# Side-chain replacements in an antibody Fv against a HicA family toxin

The starting design was an antibody Fv modelled against an archaeal HicA family toxin from a type II toxin-antitoxin system. All structures and binding outcomes described here were computed, not measured.

Target sequence: MKARDVQRALEKKGFQKKEGGRHTKYILYVEGKKTRVITVFSRGRDKKELGNDLLRRIKKQLHLEEDDMFQDFVECPLTYEDYLSVLRQKGVI

Starting design: VH: QVQLVQSGAEVKKPGASVKVSCKASGYNFLDGDIHWVRQAPGQGLEWMGYILIVNGNPKYHQNFKDRVTMTRDTSISTAYMELSRLRSDDTAVYYCARLVYPFDPNRVDFYWGQGTTVTVSS VL: DIVMSQSPSSLSASVGDRVTITCKSSQSLKLSYIPFNKLAWYQQKPGKSPKLLIYWATNRESGVPDRFSGSGSGTDFTLTISSLQPEDFATYYCQQYLRDITFGQGTKLEIK

Folding the sequences together gives this model.
């Protein structure tokens, strides 16, 4: 799974991109307000395959570690509204 | 009460463009997305795509992706759909809508605009 | 796209009849960790916007009469009108909202 595929999914699921020095942050916004749901990518590596350790970190940061949730998030069965519902059930937001 | 109020009917010639507006009220406009659906005379409902309001990112159905542009202006709670290179078979009623129920059973969020008739004739 | 195959395309019935309309999806509309099928049913009268009847395949929207019910799971879904009323003459659509949006072709319900 390439970093750019995850980044595109984040943009479609309510995350806003914030460029930094060596890192790009994706921060989830709900009703115009910043949440504590954040994931981070290295700049300039968007075409590279994500390694297993990095994927595990991203899944944890997004609260998508169970079942096929992360796959469904990236490949689109899990919508923005579904994602918010998952986070609310977990008490994250 | 939630309302989606669309711009008025349009008559266009083939090759022109049309831009339909959809003004939302009665809810937080940044909460969720706006879908666009059209219906040709005597035909079924055809999904065109959506725009995620919070960041302005659209997703287009493959049949429209090279001709449609969806935007929004959060300062006036308004979404827009523009269809270019119009053909006679683009004659339809165009709806904006909220179409996706959230996972949370305490939220029901399903509303349609009144529709905008677009007629394309030579 | 998830294809929605709706049947029949039209039917004629009398007031008081039980009517069923079916909708089949090309793939399951239920994710394993979300307990509901992402299927809706609409009623549309000429010149009007579609009106939601059923969401999550089986849940009746507020203000919808008890004679409307939805059933089914996975790929096979049914809308039932238990005792047809004069105001029920309309076109009915199923909608999936699991991945993007697709609609069934519609069922035109006419009175005999």

Residues are numbered sequentially along each chain, not by an antibody scheme.

Heavy-chain CDR-H1 rested on target E31, while CDR-H2 met target E11, K12, K13 and Y80. CDR-H3 lay along the target helix bearing E81, S85 and Q89. On the other side, light-chain Y33 packed against target M69, D72 and L78, light-chain L31 and L98 touched target P77, and light-chain K38 formed a salt bridge with target D82. This design was the first reference, meaning the best design so far, against which each mutant was compared.

## 1. Heavy-chain F103->Y

With heavy-chain F103->Y, predicted binding was weaker. The phenylalanine had packed against target S85 and Q89, and its backbone had hydrogen-bonded to S85. Tyrosine adds only a hydroxyl, which may have been hard to accommodate against the helix, but the mutant gave no reliable pose to check this.

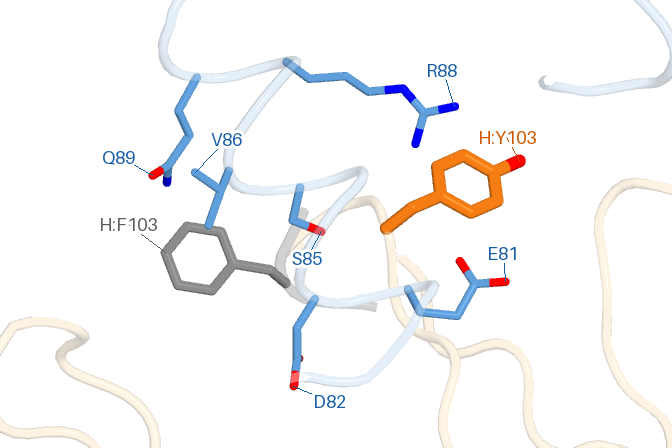
Heavy-chain F103->Y overlaid on the reference pose, with the old side chain gray, the new one orange, and target E81, D82, S85, V86, R88 and Q89 blue. Throughout, dashed lines are the polar contacts of just the one model drawn; the discussion ignores those that don't recur across predictions.

## 2. Heavy-chain Y50->Q + light-chain I34->P + K38->R

Heavy-chain Y50->Q + light-chain I34->P + K38->R underperformed in silico. Heavy-chain Y50 had only grazed target K12, but both light-chain residues had engaged target D82, I34 by packing and K38 by a salt bridge. Proline restricts the backbone and arginine presents its charge differently, so either might have disturbed that site. The mutant's placement was uncertain, and no replacement could be singled out.

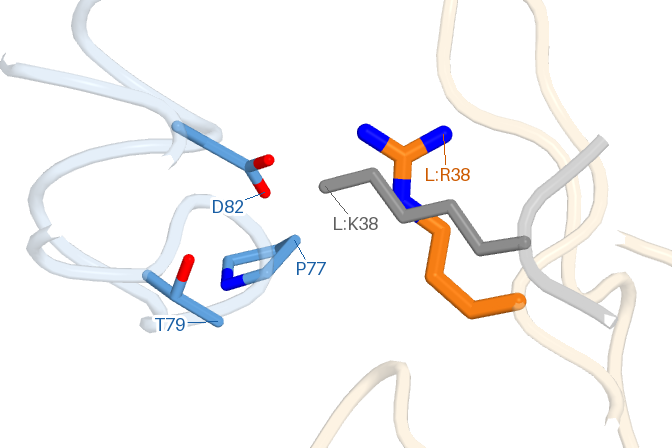
Light-chain K38->R with target P77, T79 and D82.

## 3. Heavy-chain D31->R

Heavy-chain D31->R left computed binding about the same and was not kept. The aspartate had touched target E31 and sat near the negative charges of both E31 and E81. Arginine preserved the packing and removed the like-charge pairing. The lack of benefit suggested that this repulsion cost little, perhaps because water screened it.

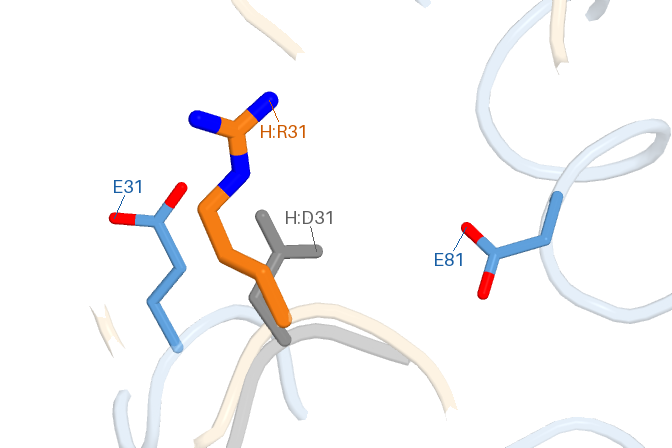
Heavy-chain D31->R with target E31 and E81.

## 4. Heavy-chain F103->K + light-chain T58->S + L98->F

Heavy-chain F103->K + light-chain T58->S + L98->F was a comparable predicted binder, so the reference stood. The lysine lost the contacts with target S85 and Q89, light-chain F98 still met target P77, and light-chain position 58 stayed off the interface.

The pose also shifted. Heavy-chain packing on target E31 and Y80 diminished, while the light chain gained packing on target D72 and V86, and heavy-chain N55 gained a hydrogen bond to target E11. These gains and losses may have cancelled.

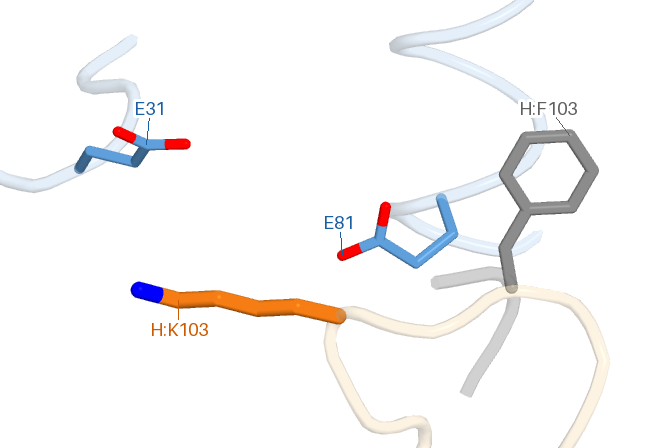
Heavy-chain F103->K, with the reference binder overlaid on the new pose, and target E31 and E81.

## 5. Heavy-chain N55->R

Computed binding went down with heavy-chain N55->R. The asparagine had hydrogen-bonded to the backbone of target E11. No dependable pose emerged, but arginine was plausibly too long to reproduce that bond, and it would have brought positive charge toward target K12 and K13.

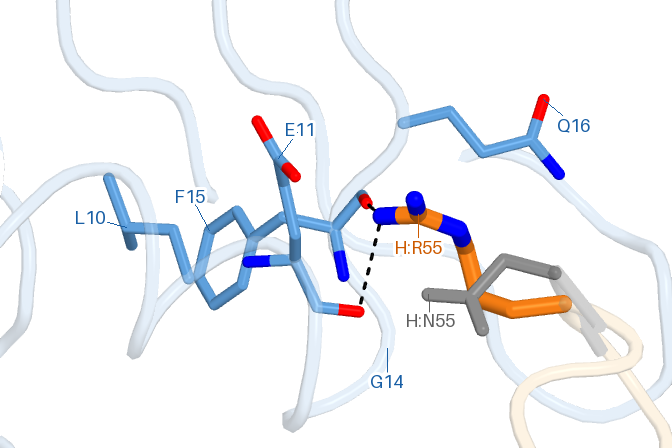
Heavy-chain N55->R with target L10, E11, G14, F15 and Q16.

## 6. Heavy-chain G32->N

Heavy-chain G32->N was a poorer predicted binder. The glycine had lightly touched target Y80 and E81. Glycine fits tight spaces and allows unusual backbone angles, so a side chain here may have crowded the interface or reshaped CDR-H1. The model was too uncertain to tell.

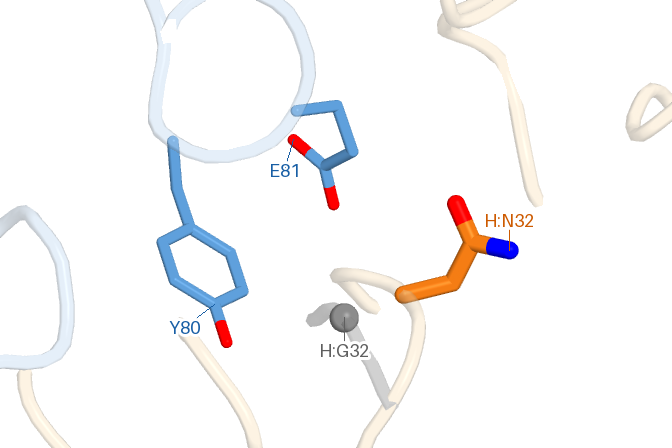
Heavy-chain G32->N with target Y80 and E81.

## 7. Heavy-chain V54->W + light-chain S32->R + R99->V

Heavy-chain V54->W + light-chain S32->R + R99->V was expected to be a weaker binder. All three original residues had made glancing contacts: the valine with target G14, Q16 and Y29, the serine with D67, and the arginine with E75 and C76. Tryptophan may have been too bulky, although with three changes and no trustworthy pose the cause remained open.

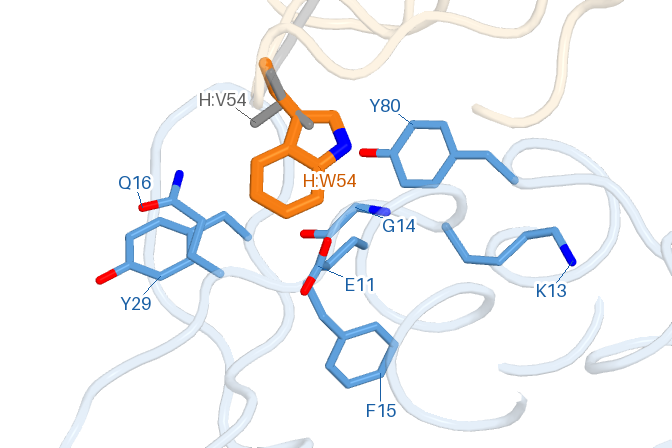
Heavy-chain V54->W overlaid on the reference pose, with target E11, K13, G14, F15, Q16, Y29 and Y80.

## 8. Heavy-chain L52->E + F103->Y + R107->D

Predicted binding was weaker for heavy-chain L52->E + F103->Y + R107->D, which could not be placed reliably. The leucine had packed against target K12, K13 and Y80, and the arginine had formed a salt bridge with target E81. The mutant thus put a charge into a packing site and an acid where a base had faced E81. It also repeated F103->Y, already unfavorable alone, so the cost of the acids was unclear.

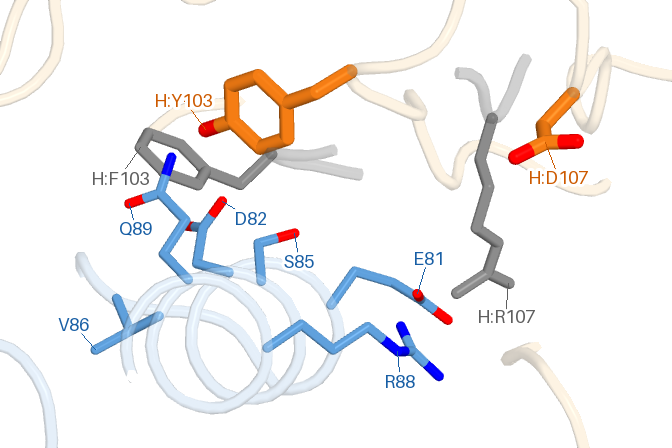
Heavy-chain F103->Y + R107->D overlaid on the reference pose, with target E81, D82, S85, V86, R88 and Q89.

## 9. Heavy-chain L52->R + V54->Q + light-chain S32->R

Heavy-chain L52->R + V54->Q + light-chain S32->R underperformed in silico and yielded no clear pose. Of the residues replaced, only the leucine had packed substantially against the target. Arginine there may have been repelled by target K12 and K13. Mutants carrying either charge at this position had now fared worse, consistent with a need for nonpolar packing, though neither isolated the effect.

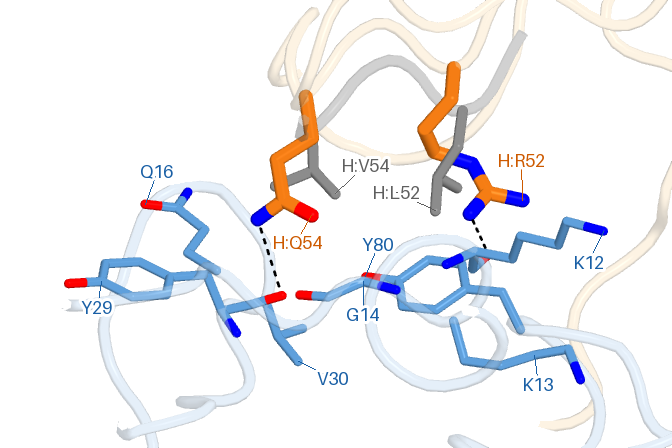
Heavy-chain L52->R + V54->Q with target K12, K13, G14, Q16, Y29, V30 and Y80.

## 10. Heavy-chain P102->N + light-chain L31->V + K38->H

With heavy-chain P102->N + light-chain L31->V + K38->H, computed binding went down. The proline had brushed target E81 and S85, the leucine had rested on P77, and the lysine had paired with D82. Valine has less reach than leucine, and histidine is mostly neutral, so both light-chain contacts may have suffered. No settled pose was available to confirm either idea.

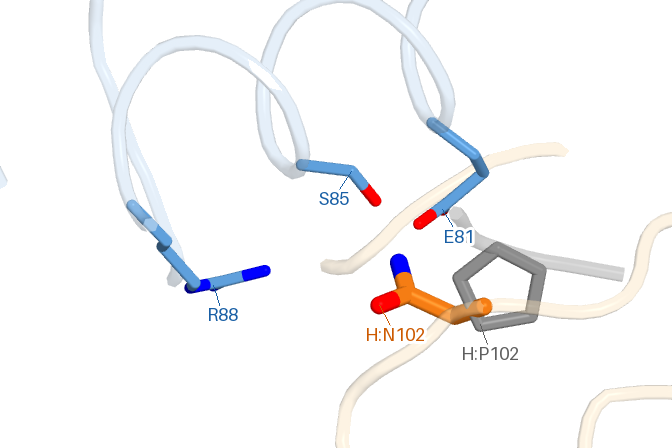
Heavy-chain P102->N overlaid on the reference pose, with target E81, S85 and R88.

## 11. Heavy-chain P58->A

Heavy-chain P58->A performed about as well as the reference in silico and was not carried forward. A faint contact with target K12 disappeared, and heavy-chain L30 gained packing on target G32. The proline's rigidity therefore seemed dispensable.

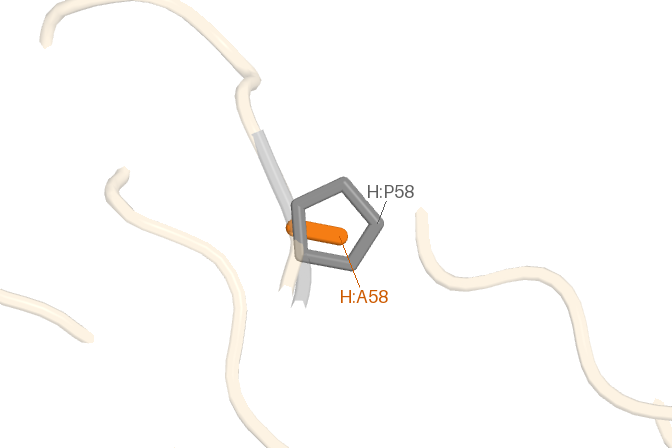
Heavy-chain P58->A, with no target residue near enough to draw.

## 12. Heavy-chain N57->S

Heavy-chain N57->S was a better predicted binder and became the reference. The asparagine had hydrogen-bonded to the backbone of target E11, whereas serine only skimmed E11 and K12. Heavy-chain L52 also stopped packing on target K12. These losses did not explain the improvement, though a smaller side chain may have let CDR-H2 settle with less strain.

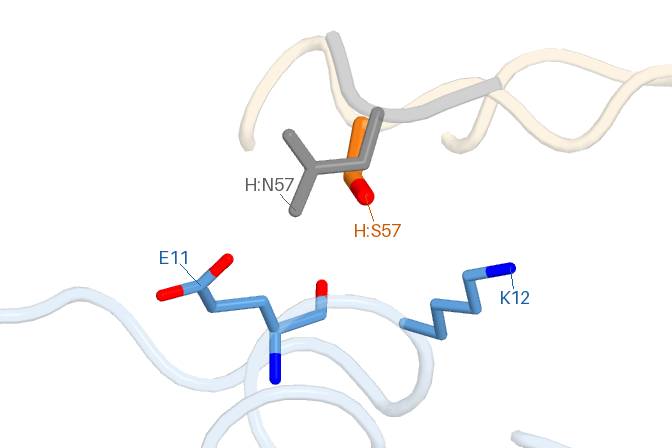
Heavy-chain N57->S with target E11 and K12.

## 13. Heavy-chain Y50->H + V54->Y + light-chain R99->K

Heavy-chain Y50->H + V54->Y + light-chain R99->K was expected to be a weaker binder than the new reference. In that reference, heavy-chain V54 packed on target Y29 and hydrogen-bonded through its backbone to target Q16, while the other two residues made only marginal contacts. The mutant had no convincing pose. As in mutant 7, a large ring at position 54 may have fitted poorly, but it was never tested alone.

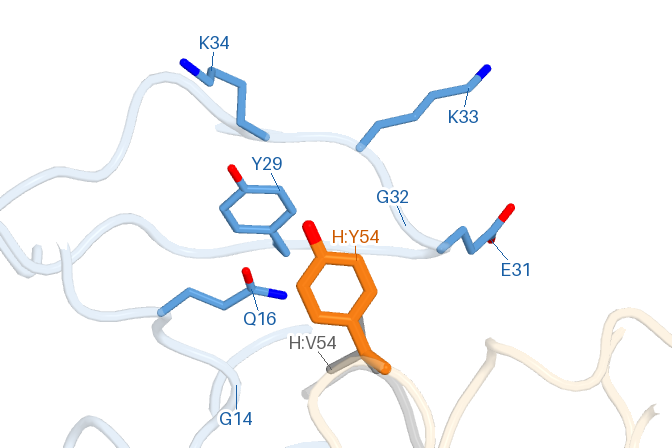
Heavy-chain V54->Y overlaid on the reference pose, with target G14, Q16, Y29, E31, G32, K33 and K34.

## 14. Heavy-chain R107->M

Heavy-chain R107->M made predicted binding weaker. In the reference, the arginine now lay against target R88 despite their like charges. Methionine made no lasting target contact, and heavy-chain D31 lost its packing on target E31. The lost packing, or the loss of a positive charge near the acidic part of the helix, apparently outweighed any relief from repulsion.

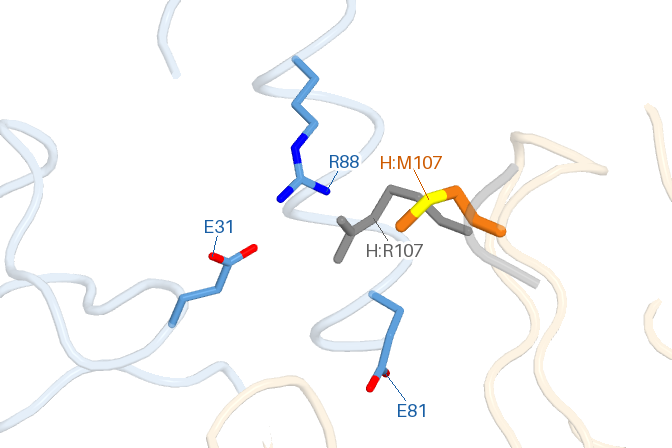
Heavy-chain R107->M with target E31, E81 and R88.

## 15. Heavy-chain K59->L + P102->Y + light-chain Y97->W

Heavy-chain K59->L + P102->Y + light-chain Y97->W outperformed the reference in silico, and all three replacements were carried forward. The leucine grazed target K12, as the lysine had, and neither new aromatic residue held a steady target contact.

The gains appeared at heavy-chain Y101, which now packed against target E81 and S85 and hydrogen-bonded to D82. Like-charge pairings of heavy-chain D31 with target E81 and heavy-chain R107 with target R88 also disappeared. Removing the proline may have let CDR-H3 rearrange, but the credit belonged to the set.

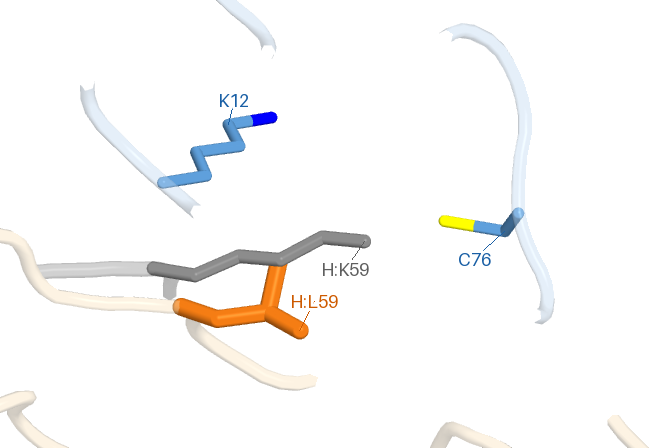
Heavy-chain K59->L with target K12 and C76.

## 16. Heavy-chain P105->I

Computed binding went up sharply with heavy-chain P105->I, and this mutant became the reference. Neither proline nor isoleucine consistently touched the target. Elsewhere, heavy-chain Y102 gained packing on target E81, and heavy-chain N55 on target G14 and Q16. Heavy-chain L30, D31 and Y101 lost packing on target G32, E31 and S85, respectively. The benefit was probably indirect, perhaps because CDR-H3 fitted the helix better without the proline's backbone constraint.

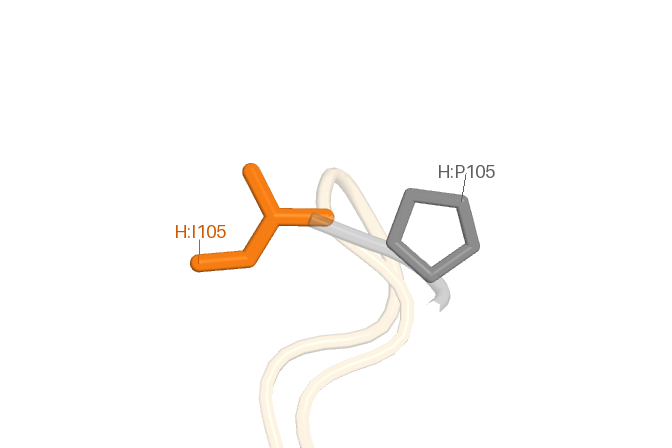
Heavy-chain P105->I, with no target residue near enough to draw.

## 17. Heavy-chain Y102->I

Heavy-chain Y102->I was a poorer predicted binder, so the tyrosine stayed. Its ring had packed across target E81, L84 and R88, whereas isoleucine scarcely reached E81, S85 and R88. Neighboring heavy-chain F103 also lost its backbone hydrogen bond to target S85. A broad ring seemed able to span successive helical turns in a way that a short, branched side chain could not.

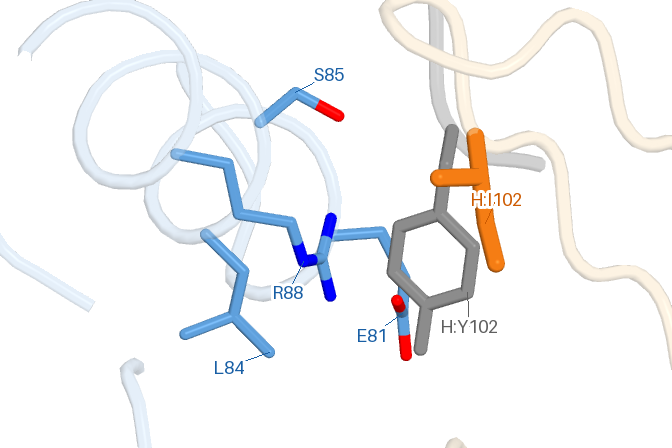
Heavy-chain Y102->I with target E81, L84, S85 and R88.

## The final design and what the predictions favored

The best design was mutant 16, a far better predicted binder than the start. It carried heavy-chain N57->S + K59->L + P102->Y + P105->I + light-chain Y97->W.

Final design: VH: QVQLVQSGAEVKKPGASVKVSCKASGYNFLDGDIHWVRQAPGQGLEWMGYILIVNGSPLYHQNFKDRVTMTRDTSISTAYMELSRLRSDDTAVYYCARLVYYFDINRVDFYWGQGTTVTVSS VL: DIVMSQSPSSLSASVGDRVTITCKSSQSLKLSYIPFNKLAWYQQKPGKSPKLLIYWATNRESGVPDRFSGSGSGTDFTLTISSLQPEDFATYYCQQWLRDITFGQGTKLEIK

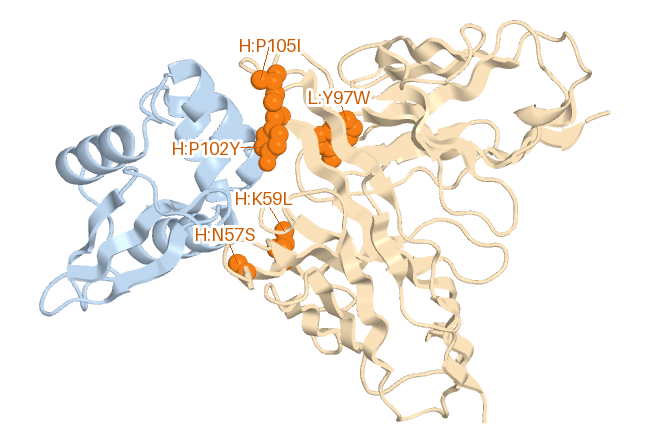
The whole final complex, with the target pale blue, the binder pale orange, and side chains that differ from the start as orange spheres.

The predictions favored a CDR-H3 fitted closely to the target helix from E81 to Q89. In the confidently modelled final interface, heavy-chain Y102 covered target E81, L84 and R88, heavy-chain F103 covered D82, S85 and V86, and acidic heavy-chain D104 formed a salt bridge with R88. On this loop, tyrosine was preferred to isoleucine at 102, phenylalanine to tyrosine at 103, isoleucine to proline at 105, and arginine to methionine at 107.

In heavy-chain CDR-H2, the predictions favored modest, uncharged side chains: nonpolar L52 and V54 around target Y80, N55 bonding to the backbone of target E11 and F15, and a small serine at 57. The light chain retained aromatic Y33 against target M69, D72 and L78, leucines against target P77, and positive K38 opposite target D82, although no single replacement tested these contacts.

The predictions argued against arginine at heavy-chain 55 and asparagine in place of heavy-chain G32. More tentatively, because the evidence came from combined replacements, they disfavored charges at heavy-chain 52, large rings at heavy-chain 54, and changes to light-chain K38. Removing an apparent charge repulsion was not enough by itself, and the modelled interface seemed to gain more from replacements that helped neighboring residues reach the target.